An arginine projects from a helix at this site on the target, a nuclear transport factor 2 family protein from Mycobacteriales, with acidic and small polar side chains around it. The binder is a 93-residue minibinder. All structures here are predictions, and effects on binding are judged from their computed interface scores, not from measurement.

Target: MTSISAQVHTDVAQLYSRHMRAMDEGRVTDWTADFTDSATFTTNARPDTQEGRCNIATEARDAANKLRDSGDRRRHCLTNLELCYVDGDTTRLRADSYAVVVRTPQGGPSAVEFLCTCTDYLVFEAGRWSIERRVVQRDDLPRLPTEGAI

Starting binder: SEEKIKKAAKNFLIALKEFKKNPKDEKKWKNLVKAIERYAAEVGFSGEQLDALSYKVSKAYEEEKKKEKFDAEKAVEVMLEAYEEIKKVLEEQ

Folding the sequences together gives this model.
Amino acid sequence: MTSISAQVHTDVAQLYSRHMRAMDEGRVTDWTADFTDSATFTTNARPDTQEGRCNIATEARDAANKLRDSGDRRRHCLTNLELCYVDGDTTRLRADSYAVVVRTPQGGPSAVEFLCTCTDYLVFEAGRWSIERRVVQRDDLPRLPTEGAI
Amino acid sequence: SEEKIKKAAKNFLIALKEFKKNPKDEKKWKNLVKAIERYAAEVGFSGEQLDALSYKVSKAYEEEKKKEKFDAEKAVEVMLEAYEEIKKVLEEQ
């Protein structure tokens, strides 16, 4: 069984740091570039899976624009990153993490808006890791069905 | 490529016709925004230009949606004016 190297872990952590900062700063095109062309994004906060980078970008821009209009700040604090290779393939990773989403209204206190669990499937292409499949679940909502039993 | 630009232009015109049929349908507006963003990307808008276009267009639609007299034509006009101004900059390069 091939373990995750320090370099792979560092590269993915750096990817997520840039990725979350891009979203928080409204740089949606930069955020979107971290997905593959055919990527999917599923969440228990929406009825439909977003299929393809273009659809993912459109929905992300809508959300970022609404946040900008509100005047609030939002920070996605990714933590507890755990990586493993998928089926021993060193070009494919499963990344599990938590996202603590902190929202701060202008002139008010910072508060946790959401706690989410995140599962990404990453592929290594053209010298970088990219997101092929993302599943995000807010803890305050009903869980998505799982395919497997223990 | 020129084929991708032509396809994106056609898709924008289709989305525009659908939006005009039911301008208060937010799904139709989102499709229209997606179509112009794809077209802008194919003709060479940078990421910053795409993000700026999206924000300006979103703000115009939200303001029109809150009015007693919704003006769908104004929302489309703002979208097209924003696109054309950036297009002029690209053509001057």

That arginine is the target's Arg61, which starts out in salt bridges with the binder's Glu37 on helix 2 and Asp51 on helix 3. Below, residues belong to the binder unless marked as the target's. Each variant is built on, and compared with, the baseline, the best design so far.

Glu37→Tyr/Arg38→Gln/Tyr55→His/Glu62→Ala comes first. Glu37 pairs with target Arg61, Arg38 rests on target Cys54, and Tyr55 lies against target Asn65 and Arg68 while hydrogen-bonding to Asp69. Glu62 has no lasting contact. The variant ranks higher and becomes the baseline. Tyr37 packs against the arginine, Gln38 only grazes the cysteine, and Lys59 loses its salt bridge to target Asp69. His55 keeps the tyrosine's contacts and adds a hydrogen bond to target Arg68. Its ring can both donate and accept, which may help, though no change is isolated.

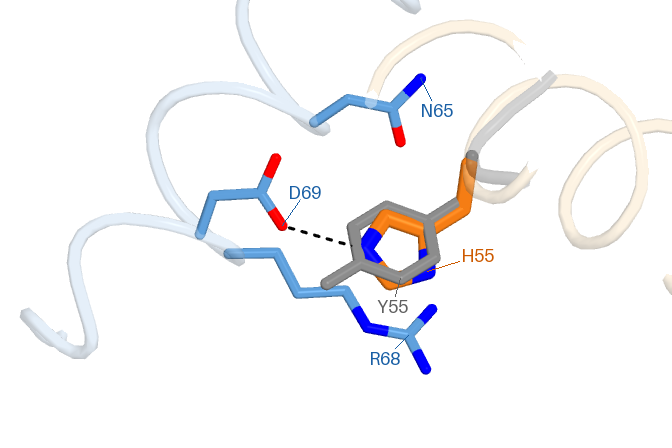
Tyr55→His beside target Asn65, Arg68 and Asp69, with the old side chain gray, the new one orange and target residues blue. Each close-up shows one of several predicted models, with close polar atoms joined by dashes; the discussion ignores those that don't recur across predictions.

In Gln38→Tyr/Gly47→Asn/Ser58→Asn, the old residues respectively brush target Cys54, make a backbone hydrogen bond to target Thr29, and pack against target Asn65. The variant scores far below the baseline. No reliable binding pose emerges. All three side chains grow, so crowding is plausible.

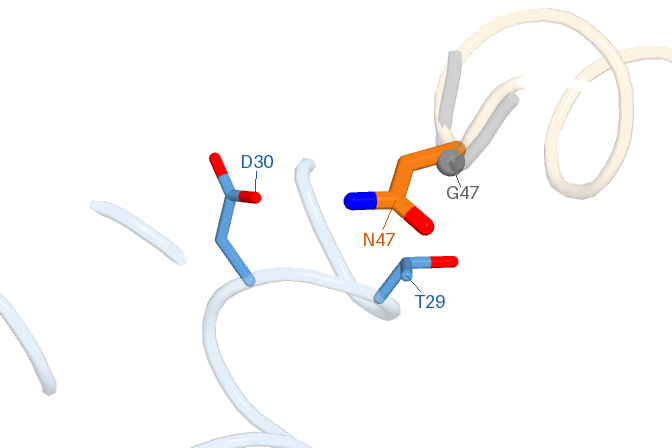
Gly47→Asn near target Thr29 and Asp30, overlaid on the earlier pose.

Lys34→Tyr/Gln38→Ala/Asp51→Leu alters both helices. Lys34 touches target Cys54 and Thr58 and hydrogen-bonds to Asn55, while Gln38 skims the cysteine. Asp51 bonds to the target's Val28 and Thr29 backbone, the Thr29 side chain and Arg61. The calculation strongly disfavors this combination. It finds no dependable pose, perhaps because leucine cannot make the aspartate's polar bonds.

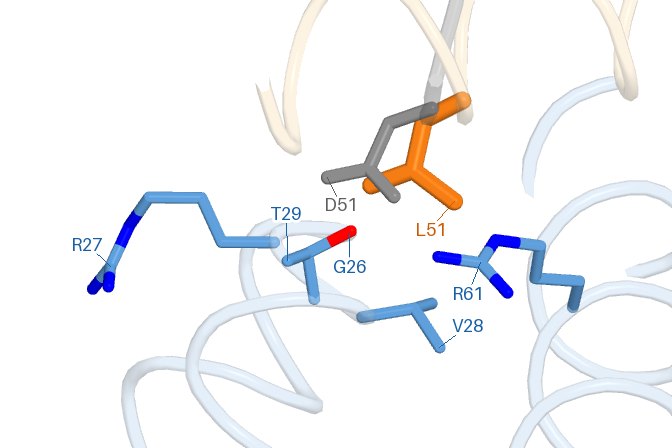
Asp51→Leu by target residues 26–29 and Arg61, overlaid on the earlier pose.

Tyr37→Met/Met79→Leu replaces the ring lying on target Arg61 and a helix 4 residue with no steady target contact. This pair is superior by the score and is carried forward. Met37 still packs against the arginine, Leu79 stays out of the interface, and Asp51 now also touches target Arg27. A flexible methionine may fit the arginine's stem better, but Leu79 could contribute through the fold.

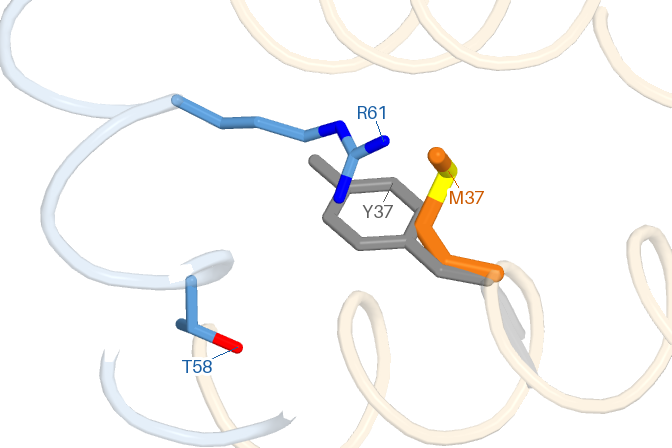
Tyr37→Met beside target Thr58 and Arg61.

Next is Lys30→Gln/Asp51→Ile/Ser58→Arg. Lys30 forms a salt bridge with target Glu59 and touches Thr58 and Asp62, Asp51 links target Thr29 to Arg61, and Ser58 sits on target Asn65. The variant ranks much lower. Its placement is uncertain, as might follow from removing two complementary charges and enlarging a small contact residue.

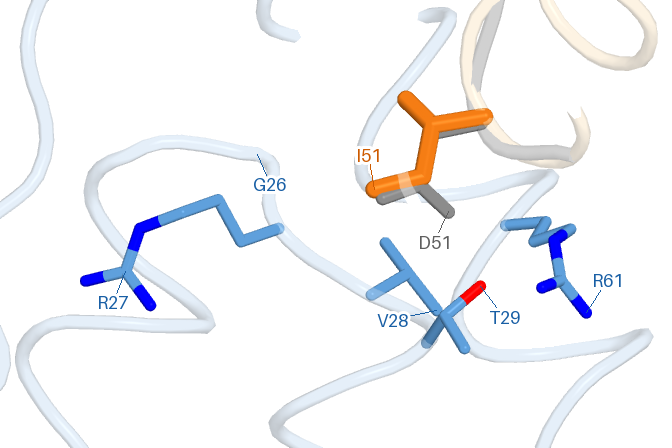
Asp51→Ile by target residues 26–29 and Arg61, overlaid on the earlier pose.

Lys30→Arg/Asp51→Met changes the partners of target Glu59 and Arg61. The result is computed to be highly unfavorable. No trustworthy complex forms. Arginine preserves the charge at 30, so suspicion falls on the lost carboxylate at 51.

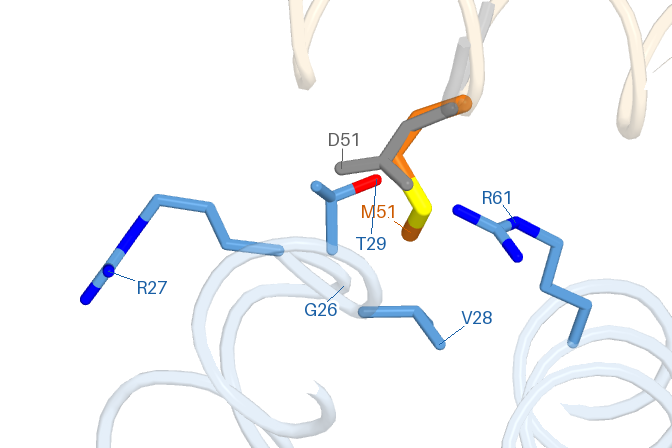
Asp51→Met by target residues 26–29 and Arg61, overlaid on the earlier pose.

Lys30→Arg/Ser54→His/Val57→Ile again replaces the lysine paired with target Glu59. Ser54 touches target Arg61 and hydrogen-bonds to Asn65 through side chain and backbone, while Val57 makes no regular contact. The score is about level, and the baseline stays. In a shifted pose, His54 packs against target Arg61 and bonds to Asp62 and Asn65, but Arg30 hardly reaches Glu59 on the target and Met37 leaves the arginine. Gains and losses may cancel. Arg30 is tolerated here, which further implicates Met51 in the previous variant.

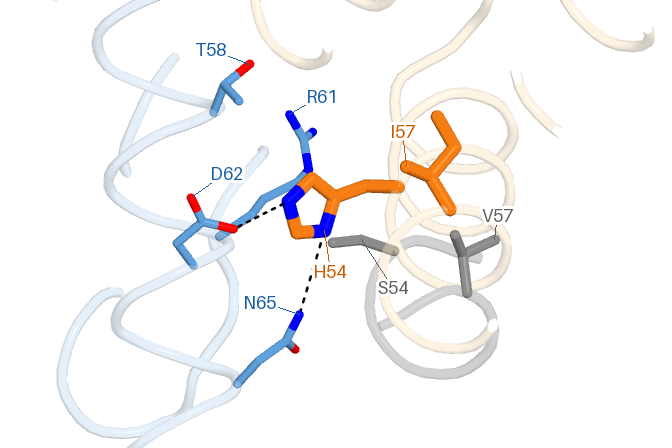
Ser54→His and Val57→Ile near target Thr58, Arg61, Asp62 and Asn65.

Lys30→His/Lys34→Tyr/Asp51→Ala takes away the side chains bonded to target Glu59, Asn55 and Arg61, respectively. It falls far below the baseline in score. The prediction settles on no pose, possibly because three charged groups disappear together.

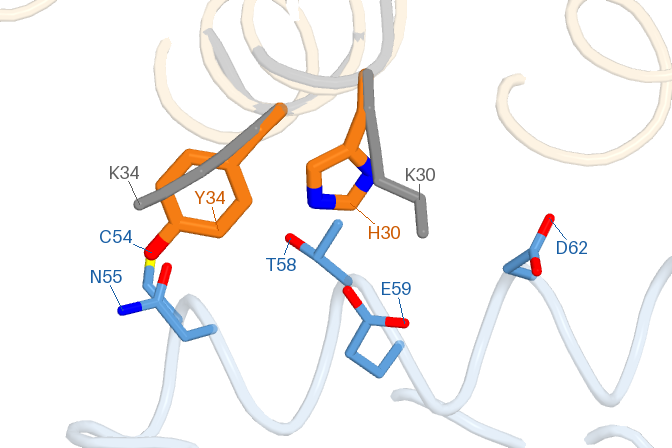
Lys30→His and Lys34→Tyr near target Cys54, Asn55, Thr58, Glu59 and Asp62, overlaid on the earlier pose.

Lys30→Pro/Lys34→Tyr/Asp51→His acts on the same positions and the same polar bonds. The calculation disfavors it heavily. The docking is again unreliable. Proline may distort helix 2, and histidine offers target Arg61 no negative charge.

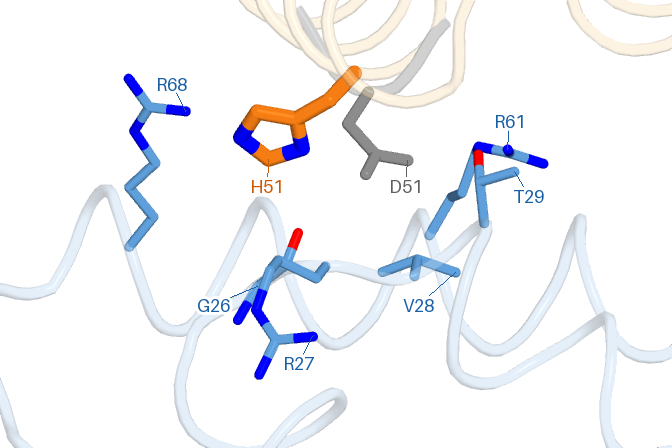
Asp51→His by target residues 26–29, Arg61 and Arg68, overlaid on the earlier pose.

Lys7→Glu/Leu53→Ile/Val57→Ile involves one residue of helix 1 and two of helix 3, none in steady contact with the target. The variant ranks higher and is the new baseline. The new residues make no steady contact either, and Ser54 stops packing against target Arg61. The contacts do not explain the gain.

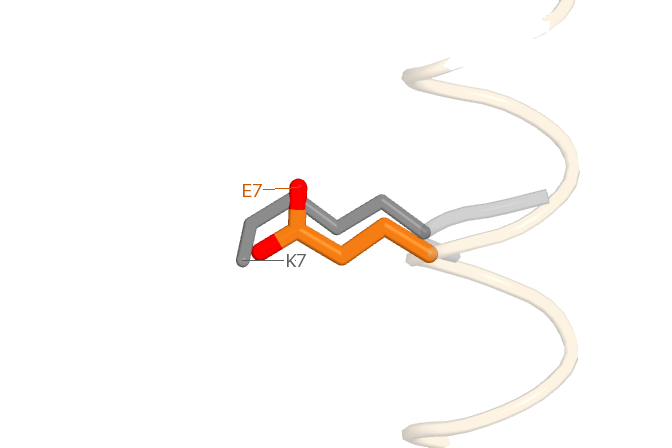
Lys7→Glu, with no target residue close enough to draw.

Ser54→Tyr/His55→Arg replaces the serine bonded to target Asn65 and the histidine bonded to target Arg68 and Asp69. This pair is far inferior by the score. The binder shifts, and Tyr54 lies across target Thr58, Arg61 and Asp62, bonding to the aspartate instead of the asparagine. Arg55 loses the histidine's bonds and sits near the like-charged target Arg68, while Lys30 loses target Asp62. Bulk and repulsion probably both contribute.

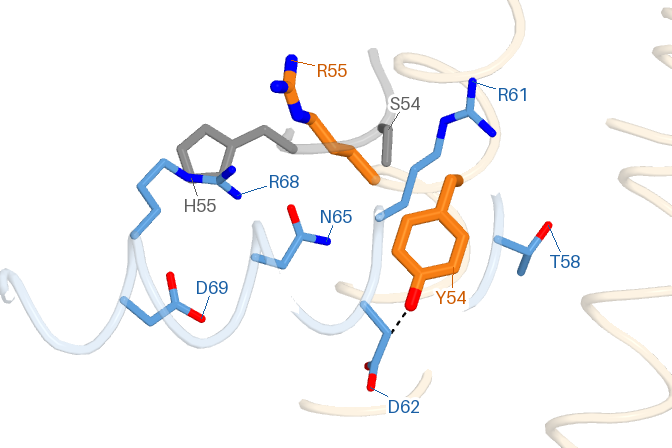
Ser54→Tyr and His55→Arg beside target Thr58, Arg61, Asp62, Asn65, Arg68 and Asp69.

In Lys30→Asp/Asp51→Asn/Ser54→Gly/Ser58→Lys, the lysine being replaced pairs with target Glu59 and Asp62, the aspartate with target Arg61, and both serines meet target Asn65. The variant ranks much lower. No credible pose remains. Asp30 would face an acidic patch, and Gly54 may loosen its helix.

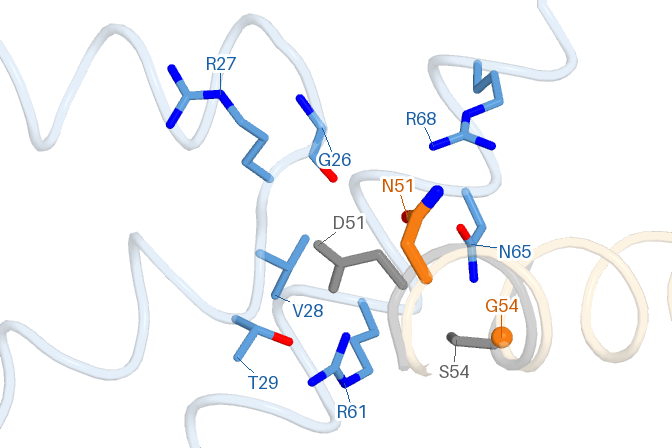
Asp51→Asn and Ser54→Gly by target residues 26–29, Arg61, Asn65 and Arg68, overlaid on the earlier pose.

Phe19→Trp/Lys30→Arg/Ser54→His combines a helix 1 position that has no steady contact with the residues bonded to target Glu59, Asp62 and Asn65. It scores below the baseline. Arg30 keeps both salt bridges but lies near target Arg46 and Lys66, and His54 packs against target Arg61 and Asp62 while bonding to Asn65. The pose moves, costing Asp51 its contacts with target Arg27 and the Val28 backbone. Arg30 and His54 were neutral in an earlier combination, so Trp19 or the altered background may matter.

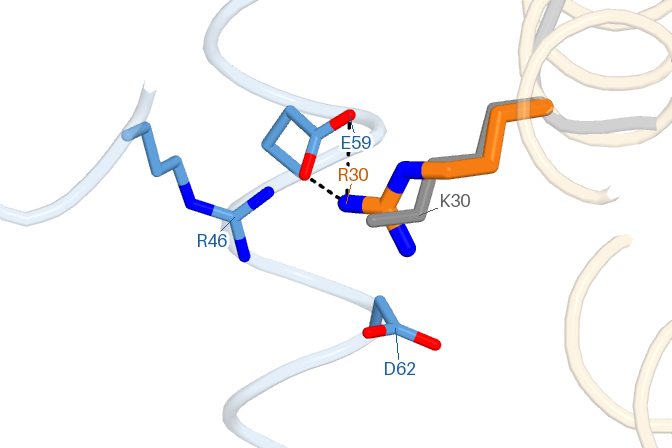
Lys30→Arg near target Arg46, Glu59 and Asp62, with the old binder overlaid on the new pose.

Gln38→Tyr/Leu50→Glu/Asp51→Asn/Ser58→Asn changes light contacts with target Cys54 (Gln38) and target Thr29 and Arg61 (Leu50), along with the Asp51 bonds and Ser58's packing against target Asn65. It is computed to be very unfavorable. With no convincing pose, a neighboring glutamate does not appear to replace the aspartate, though Tyr38 and Asn58 also occurred in an earlier steep drop.

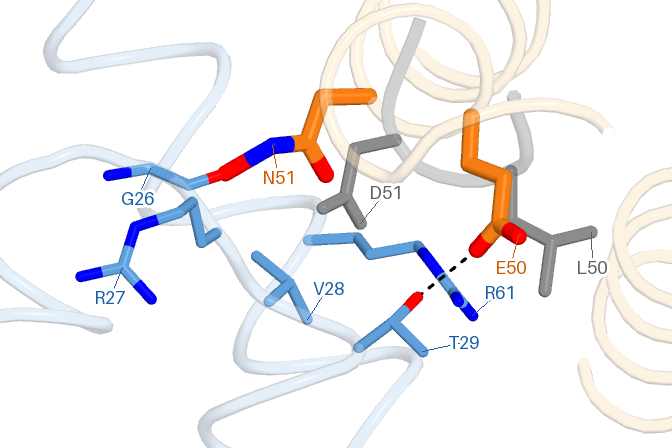
Asp51→Asn and Leu50→Glu by target residues 26–29 and Arg61.

Lys34→Ile/Gln38→Asn/Asp51→Gln replaces the hydrogen-bond partner of target Asn55, a faint contact with target Cys54, and the carboxylate between target Thr29 and Arg61. The variant ranks far lower. Its pose is unresolved. Glutamine can hydrogen-bond but is longer and neutral, and isoleucine has no polar tip.

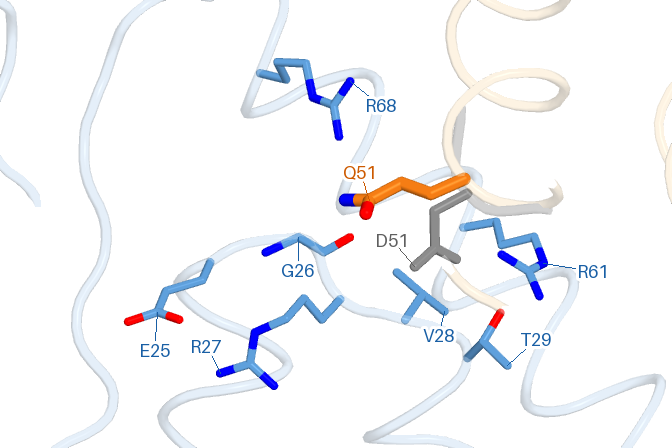
Asp51→Gln by target residues 25–29, Arg61 and Arg68, overlaid on the earlier pose.

Lys30→Arg/Tyr39→Phe/Ala41→Asp changes the lysine paired with target Glu59 and Asp62, plus two helix 2 residues without steady target contacts. The calculation favors it, and it becomes the baseline. Asp41 packs against target Cys54, Phe39 stays clear, and Arg30 keeps only the salt bridge to target Glu59. As the pose shifts, Lys34 trades its bond to target Asn55 for one to Gln50, and Met37 moves from target Arg61 to Thr58. This reseating may explain the gain, which cannot be credited to Arg30 alone.

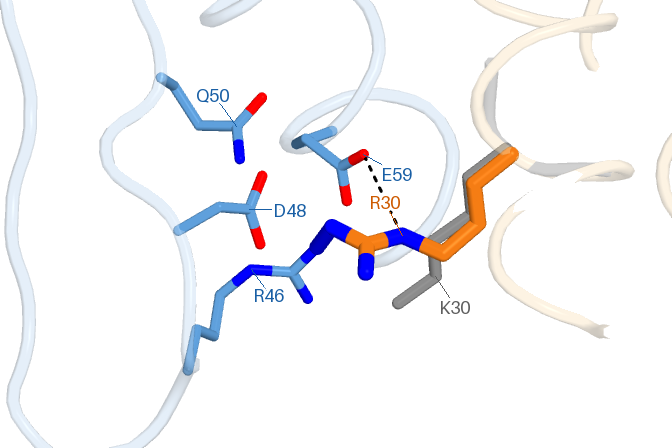
Lys30→Arg near target Arg46, Asp48, Gln50 and Glu59, with the old binder overlaid on the new pose.

That variant is the best overall, ranking far above the start with a confidently predicted interface. It carries Lys7→Glu/Lys30→Arg/Glu37→Met/Arg38→Gln/Tyr39→Phe/Ala41→Asp/Leu53→Ile/Tyr55→His/Val57→Ile/Glu62→Ala/Met79→Leu.

Final binder: SEEKIKEAAKNFLIALKEFKKNPKDEKKWRNLVKAIMQFADEVGFSGEQLDAISHKISKAYAEEKKKEKFDAEKAVEVLLEAYEEIKKVLEEQ

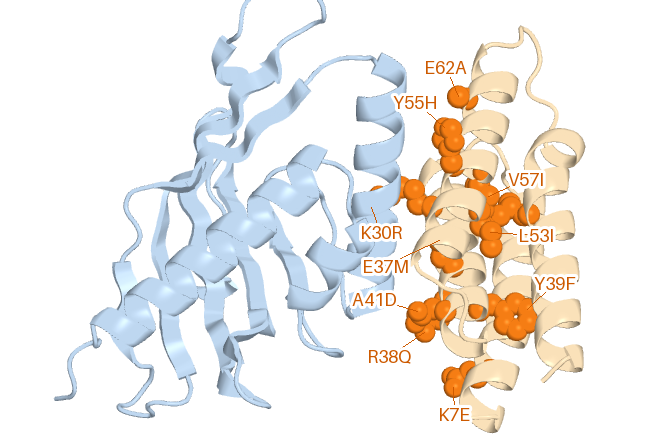
The final complex, with the target pale blue, the binder pale orange and side chains that differ from the start as orange spheres.

The predictions favor an aspartate at binder position 51, paired with target Arg61 and flanked by Leu50 packing on the same arginine. Every variant replacing that aspartate loses its pose, although none changes it alone. Further along helix 3, they favor small serines at 54 and 58 against target Asn65, and a histidine at 55 bonding to target Arg68 and Asp69.

On helix 2, they favor positive side chains at 30 and 34 facing target Glu59, with Lys34 also reaching target Asp48 and Gln50. Met37 supplies flexible packing on target Thr58, while Gln38 and Asp41 cover target Cys54. The calculations disfavor combinations that neutralize position 51, strip the charge from 30 or 34, enlarge 58, or pair a tyrosine at 54 with an arginine at 55.